User: The target is the preprotein translocase subunit SecB from Bacteroidota: MNKDVAFKFESYQFDKVSINFQNLSSENLNINFKPSGIFKKDESEFALSIIFTADTEENEQFIEVHSVAVFKFKNASSLDDIPSFFYRNAIAIFFPYLRAFVSLVSNQANHPAFLLPTLNLSDLEVPLKENTTIV

The starting nanobody is: QVQLVESGGGLVQAGGSLRLSCAASGFTSNDYLTWWYRQAPGKEREWVAAIYQLTGETWYADSVKGRFTISRDNAKNTVYLQMNSLKPEDTAVYYCNVLAPIAQYKLRKYWGQGTQVTVSA

Predicted starting complex, target first:
Amino acid sequence: MNKDVAFKFESYQFDKVSINFQNLSSENLNINFKPSGIFKKDESEFALSIIFTADTEENEQFIEVHSVAVFKFKNASSLDDIPSFFYRNAIAIFFPYLRAFVSLVSNQANHPAFLLPTLNLSDLEVPLKENTTIV
Amino acid sequence: QVQLVESGGGLVQAGGSLRLSCAASGFTSNDYLTWWYRQAPGKEREWVAAIYQLTGETWYADSVKGRFTISRDNAKNTVYLQMNSLKPEDTAVYYCNVLAPIAQYKLRKYWGQGTQVTVSA
Repeated sequence: MNKDVAFKFESYQFDKVSINFQNLSSENLNINFKPSGIFKKDESEFALSIIFTADTEENEQFIEVHSVAVFKFKNASSLDDIPSFFYRNAIAIFFPYLRAFVSLVSNQANHPAFLLPTLNLSDLEVPLKENTTIV
Repeated sequence: QVQLVESGGGLVQAGGSLRLSCAASGFTSNDYLTWWYRQAPGKEREWVAAIYQLTGETWYADSVKGRFTISRDNAKNTVYLQMNSLKPEDTAVYYCNVLAPIAQYKLRKYWGQGTQVTVSA
């Protein structure tokens, strides 16, 4: 029987944005998401980090964004207290904010808005869980 | 096979209006952006307007805000560019462009062949 653990999306921030608009003219873009996490047991706080990249087929960078989303648990004090559905749900909760940010910065630079498609990112659950540490 | 076909270009006097169409085929969903770009002779291609097909959210370049309106009809898989208060500076070949997923983590651009718009003084 899974433990009933409440959590909420507390805050987010973007720590690095690198855009090379000359590479937007490429015919194809490869996108990638690298998730990781830090659980702070004394604060019952999970910091989700996502590095998003879009590169040309020649591996020339178009965009790279480093982001952190913070989730607060009511009663979690160890990784065993974190239900497995949290990992995919945290990504799904944060992704729209990352998607909106990418669109905003591209448009504010007076370039066509670059909008990520809606993606099923459930395949990032395992990498996130495997790259989560407790402190 | 993805295909984009523009239509509706032509000759119009300054202050006039035209409506461009971009008919799309070969897409399996509405989860993509459509852009209008234009290219005047001797100039680089510039974006004009964009619409997200799923939600209808729109974006405009500063040079056309208030004069151009982008819209879509998902039943016809067609995007429109309504161009009002046309100026000679709007003279260009207008292209539609789509960036769409072709695999889980790969996006591809598609272009139409373009339609000429000429605005006379």

How does it sit?

Expert: The binder's CDR3 pairs backbone to backbone with the target's Glu27, Leu29 and Ile31. Its CDR1, CDR2 and framework cover the target loop from Asn110 to Thr118. Numbering is sequential along each chain, not an antibody scheme. Every structure and binding change here is a computed prediction, not an observation.

User: The binder's Gln104, in CDR3, hydrogen-bonds to the target's Asn120 backbone. Would Q104E bind less well than the starting parent?

Expert: Yes, predicted binding is weaker. The glutamate lies near the target's Asp123, and the binder's Tyr105 loses contact with that residue and the target's Leu121. Charge repulsion is the likely cause.

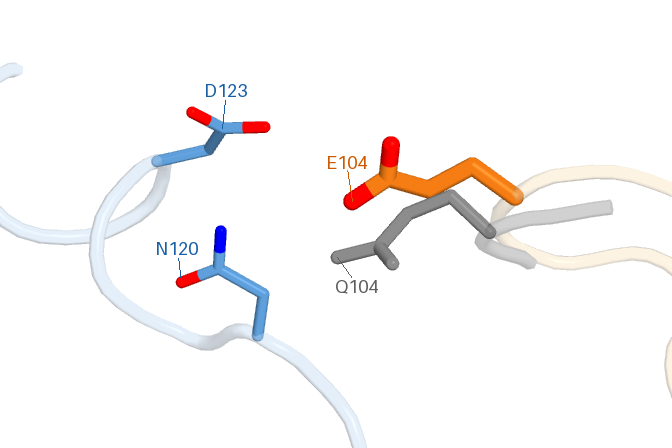
Q104E beside Asn120 and Asp123, with the old side chain gray, the new one orange and target residues blue. Each close-up shows one of several predicted models, with close polar atoms joined by dashes; the text follows the consensus of the predictions, so the two can differ.

User: The binder's Leu107, also in CDR3, pairs with the target's Leu29 backbone and rests against its Phe114 and Pro117. Is binding lost with L107I?

Expert: No, the model preserves it. Isoleucine keeps those contacts and adds the target's Ile31, so a similarly sized hydrophobic side chain seems to serve equally. The parent keeps leucine.

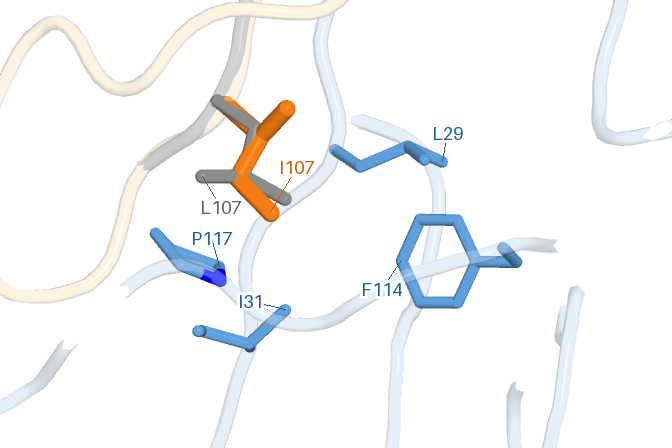
L107I with the target's Leu29, Ile31, Phe114 and Pro117.

User: Hypothetically, would L107F, at that same spot, make binding worse or better?

Expert: Far worse, by prediction. The mutant cannot be placed confidently on the target. The ring may be too bulky for the space.

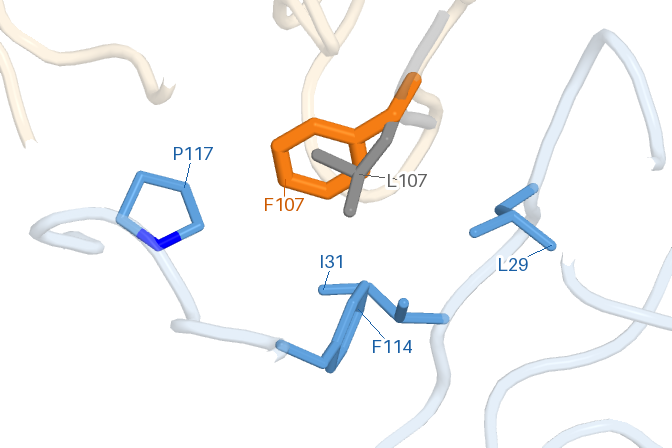
L107F with the target's Leu29, Ile31, Phe114 and Pro117.

User: Would L107T be preferred over the parent's leucine?

Expert: No, the parent is expected to bind far better. Again no reliable pose emerges. Threonine branches like isoleucine but is smaller and polar, probably a poor match for this hydrophobic patch.

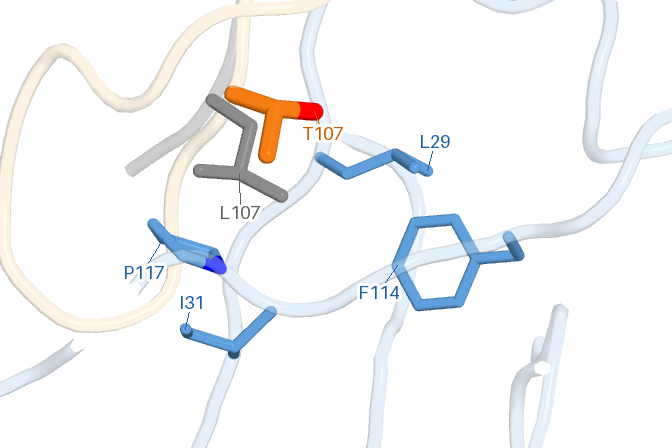
L107T laid onto the parent's pose, with the target's Leu29, Ile31, Phe114 and Pro117.

User: The binder's Lys106, in CDR3, touches the target's Asn28 and forms a salt bridge with its Glu57. Would K106H bind less well?

Expert: No, about as well in the model. Histidine gives up the salt bridge but lies against the target's Asn28 and hydrogen-bonds to it, suggesting the bridge is replaceable. Lysine stays.

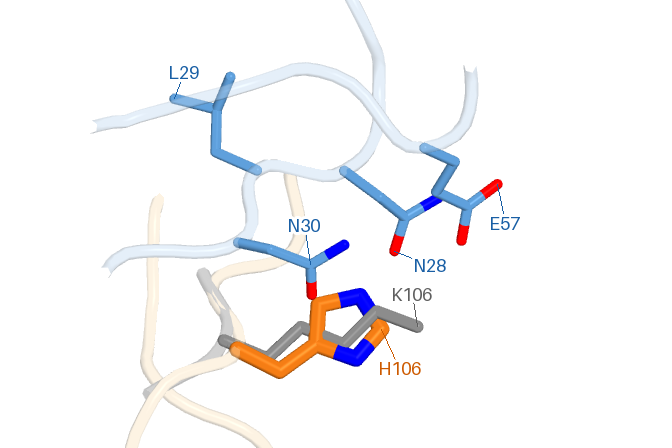
K106H with the target's Asn28, Leu29, Asn30 and Glu57.

User: Is binding lost when that lysine changes through K106N?

Expert: Yes, predicted binding declines. Asparagine hydrogen-bonds to the target's Asn30 instead, and the binder's Tyr37 leaves the target's Pro112. Bonds are gained elsewhere too, so the contacts don't clearly explain the decline.

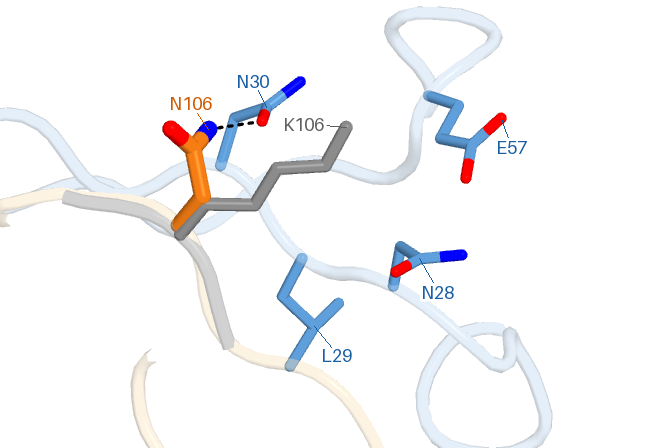
K106N with the target's Asn28, Leu29, Asn30 and Glu57.

User: In CDR1, the binder's Asp31 touches the target's Pro117 and Thr118, hydrogen-bonding to the threonine's backbone and side chain. Would D31I be worse or better?

Expert: Much worse, as computed, with no dependable pose. Isoleucine's side chain cannot hydrogen-bond, which may remove an anchor.

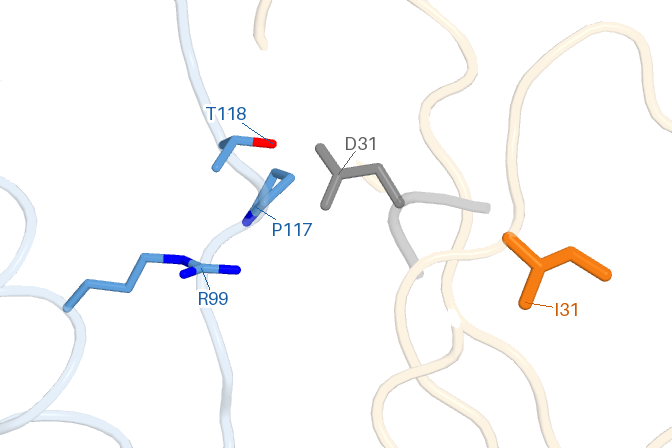
D31I laid onto the parent's pose, with the target's Arg99, Pro117 and Thr118.

User: Would D31Y be preferred over that aspartate?

Expert: No, the parent has the better predicted binding. Tyrosine only grazes the target's Pro117 and Thr118, and the binder's Tyr52 shifts away from the target's Arg99 and Leu115. Both replacements suggest this site suits a small polar side chain.

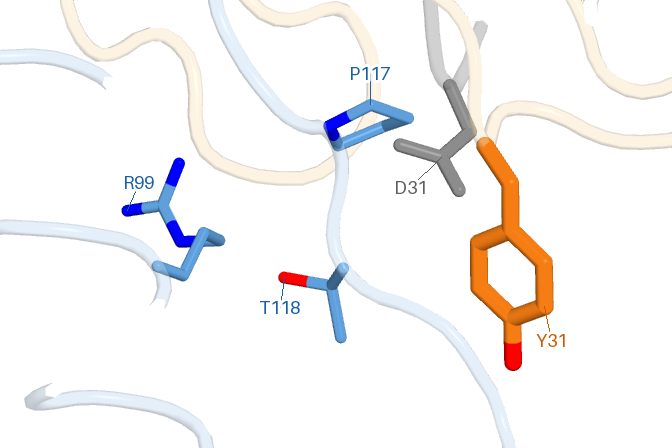
D31Y with the target's Arg99, Pro117 and Thr118.

User: The binder's Tyr52, in CDR2, lies against the target's Arg99 and Leu115, hydrogen-bonding to the arginine. Would Y52R bind less well?

Expert: No, it is predicted to bind better, and becomes the parent. Arginine still touches the target's Leu115, and the binder's Trp111 gains a hydrogen bond to the target's Glu27. Yet the change puts a positive charge near the target's Arg99 and costs the binder's Asp31 some contacts, so the gain has no clear explanation.

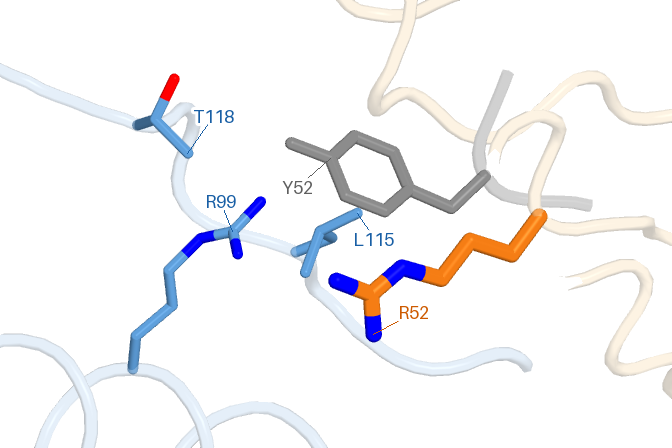
Y52R with the target's Arg99, Leu115 and Thr118.

User: The binder's Lys109, in CDR3, hydrogen-bonds to the backbones of the target's Leu24 and Glu27, and rests on that glutamate. Is binding lost with K109R?

Expert: No, the model shows a gain, and this change is carried forward too. Arginine keeps those contacts, touches the target's Ser25 and bonds to its Ser26 backbone. Its broad guanidinium group probably engages more of this loop.

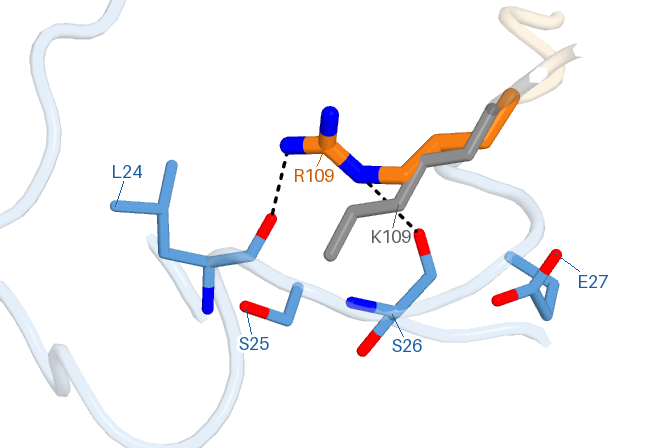
K109R with the target's Leu24, Ser25, Ser26 and Glu27.

User: Would R109Q, replacing that new arginine, make things worse or better?

Expert: The prediction is far worse. Glutamine keeps the backbone hydrogen bonds, though the binder's Trp111 loses the target's Glu27. Since lysine and arginine both fare better, positive charge near that glutamate may matter.

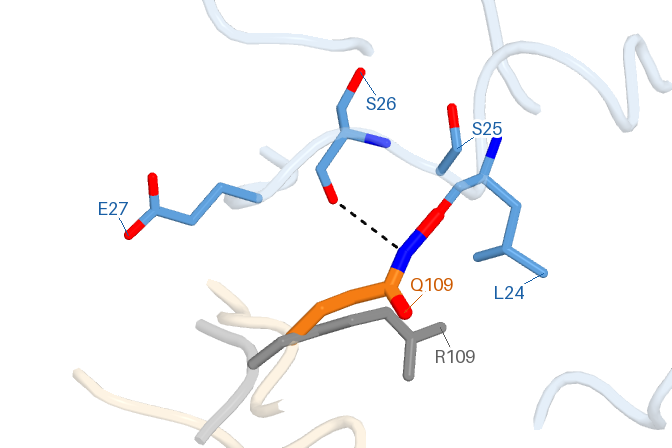
R109Q with the target's Leu24, Ser25, Ser26 and Glu27.

User: The binder's Leu33, in CDR1, now sits against the target's Ala113, Phe114 and Leu115. Would L33P be preferred?

Expert: No, neither is predicted to bind better, so leucine stays. Proline touches the target's Leu115 and Pro117, while the binder's Asp31 gains hydrogen bonds to the target's Thr118. Leucine's bulk appears dispensable.

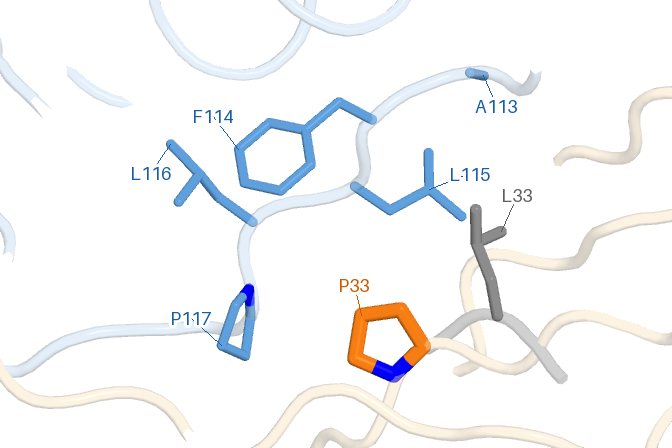
L33P with the target's Ala113 through Pro117.

User: The binder's Arg108, in CDR3, hydrogen-bonds to the target's Asn28. Would R108H bind less well?

Expert: No, modelled binding is about equal. Histidine makes the same bond, so a polar group may suffice. The parent is unchanged.

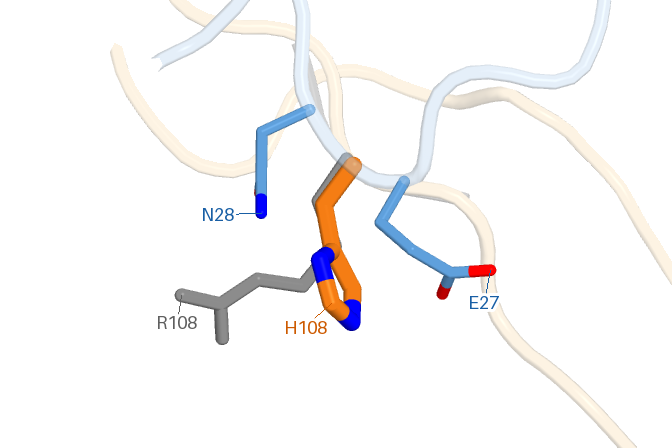
R108H with the target's Glu27 and Asn28.

User: The binder's Tyr105, in CDR3, pairs with the target's Ile31 backbone, nestles among its Ile31, Phe33, Leu121 and Asp123, and hydrogen-bonds to the aspartate. Is binding lost with Y105I?

Expert: Yes, predicted binding falls sharply. Isoleucine retains only the contacts with the target's Ile31. It presumably lacks the reach to fill the pocket, and has no hydroxyl for the aspartate.

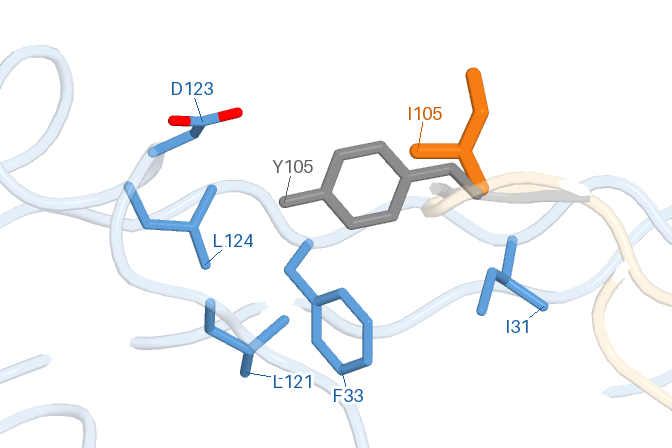
Y105I with the target's Ile31, Phe33, Leu121, Asp123 and Leu124.

User: Back at the binder's Leu33, against the target's Ala113 to Leu115, would L33G be worse or better?

Expert: Better, in the model, and it joins the parent. Glycine hardly contacts the target's Leu115, but the binder's Asp31 now pairs backbone to backbone with the target's Thr118. Removing the side chain may let CDR1 settle in a way that the more rigid proline does not.

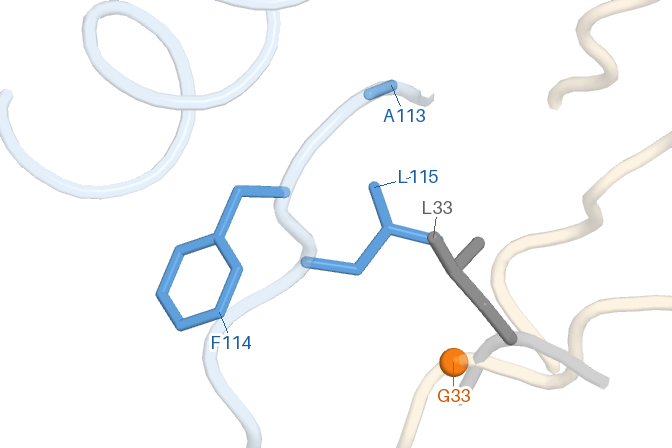
L33G with the target's Ala113, Phe114 and Leu115.

User: The binder's Leu107 still pairs with the target's Leu29, and now touches its Ile31 and Pro117. Would L107P be preferred?

Expert: No, the parent is computed to bind better. Proline keeps a backbone bond and touches the target's Leu29 and Ile31, but misses its Pro117. It may be too short to span the patch as leucine and isoleucine do.

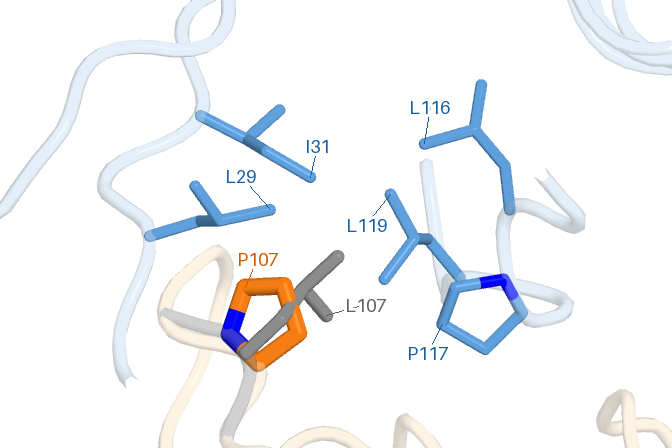
L107P with the target's Leu29, Ile31, Leu116, Pro117 and Leu119.

User: Which design is best overall?

Expert: L33G+Y52R+K109R, which has a confidently modelled interface and is predicted to bind far better than the start: QVQLVESGGGLVQAGGSLRLSCAASGFTSNDYGTWWYRQAPGKEREWVAAIRQLTGETWYADSVKGRFTISRDNAKNTVYLQMNSLKPEDTAVYYCNVLAPIAQYKLRRYWGQGTQVTVSA

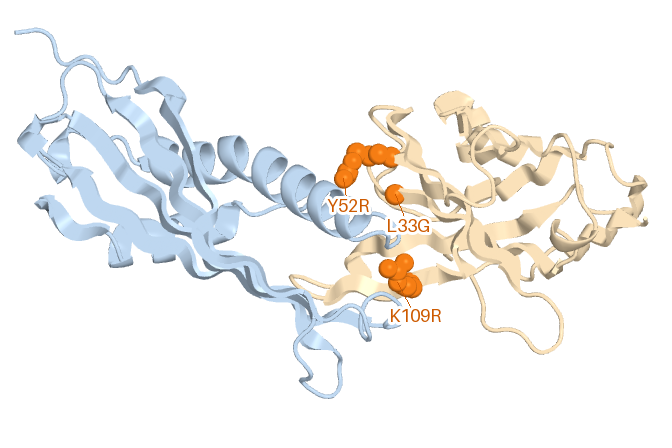
The final complex, with the target pale blue, the binder pale orange and the changed side chains as orange spheres.

User: What does this target want from a binder?

Expert: The predictions favor a CDR3 paired along the target's Glu27 to Ile31. They favor tyrosine at binder position 105, reaching the target's Phe33, Leu121 and Asp123, leucine or isoleucine at 107 for the neighboring hydrophobic patch, and arginine at 109 beside the target's Leu24 to Glu27. Binder positions 106 and 108 both tolerate histidine.

Along the target's Ala113 to Thr118, they favor glycine at binder position 33, arginine at 52 and aspartate at 31, which in the final model bonds to the target's Thr118 and forms a salt bridge with its Arg99.

In the binder, they disfavor negative charge at 104, isoleucine at 105, asparagine at 106, an aromatic, polar or proline residue at 107, loss of positive charge at 109, and bulky or hydrophobic replacements at 31.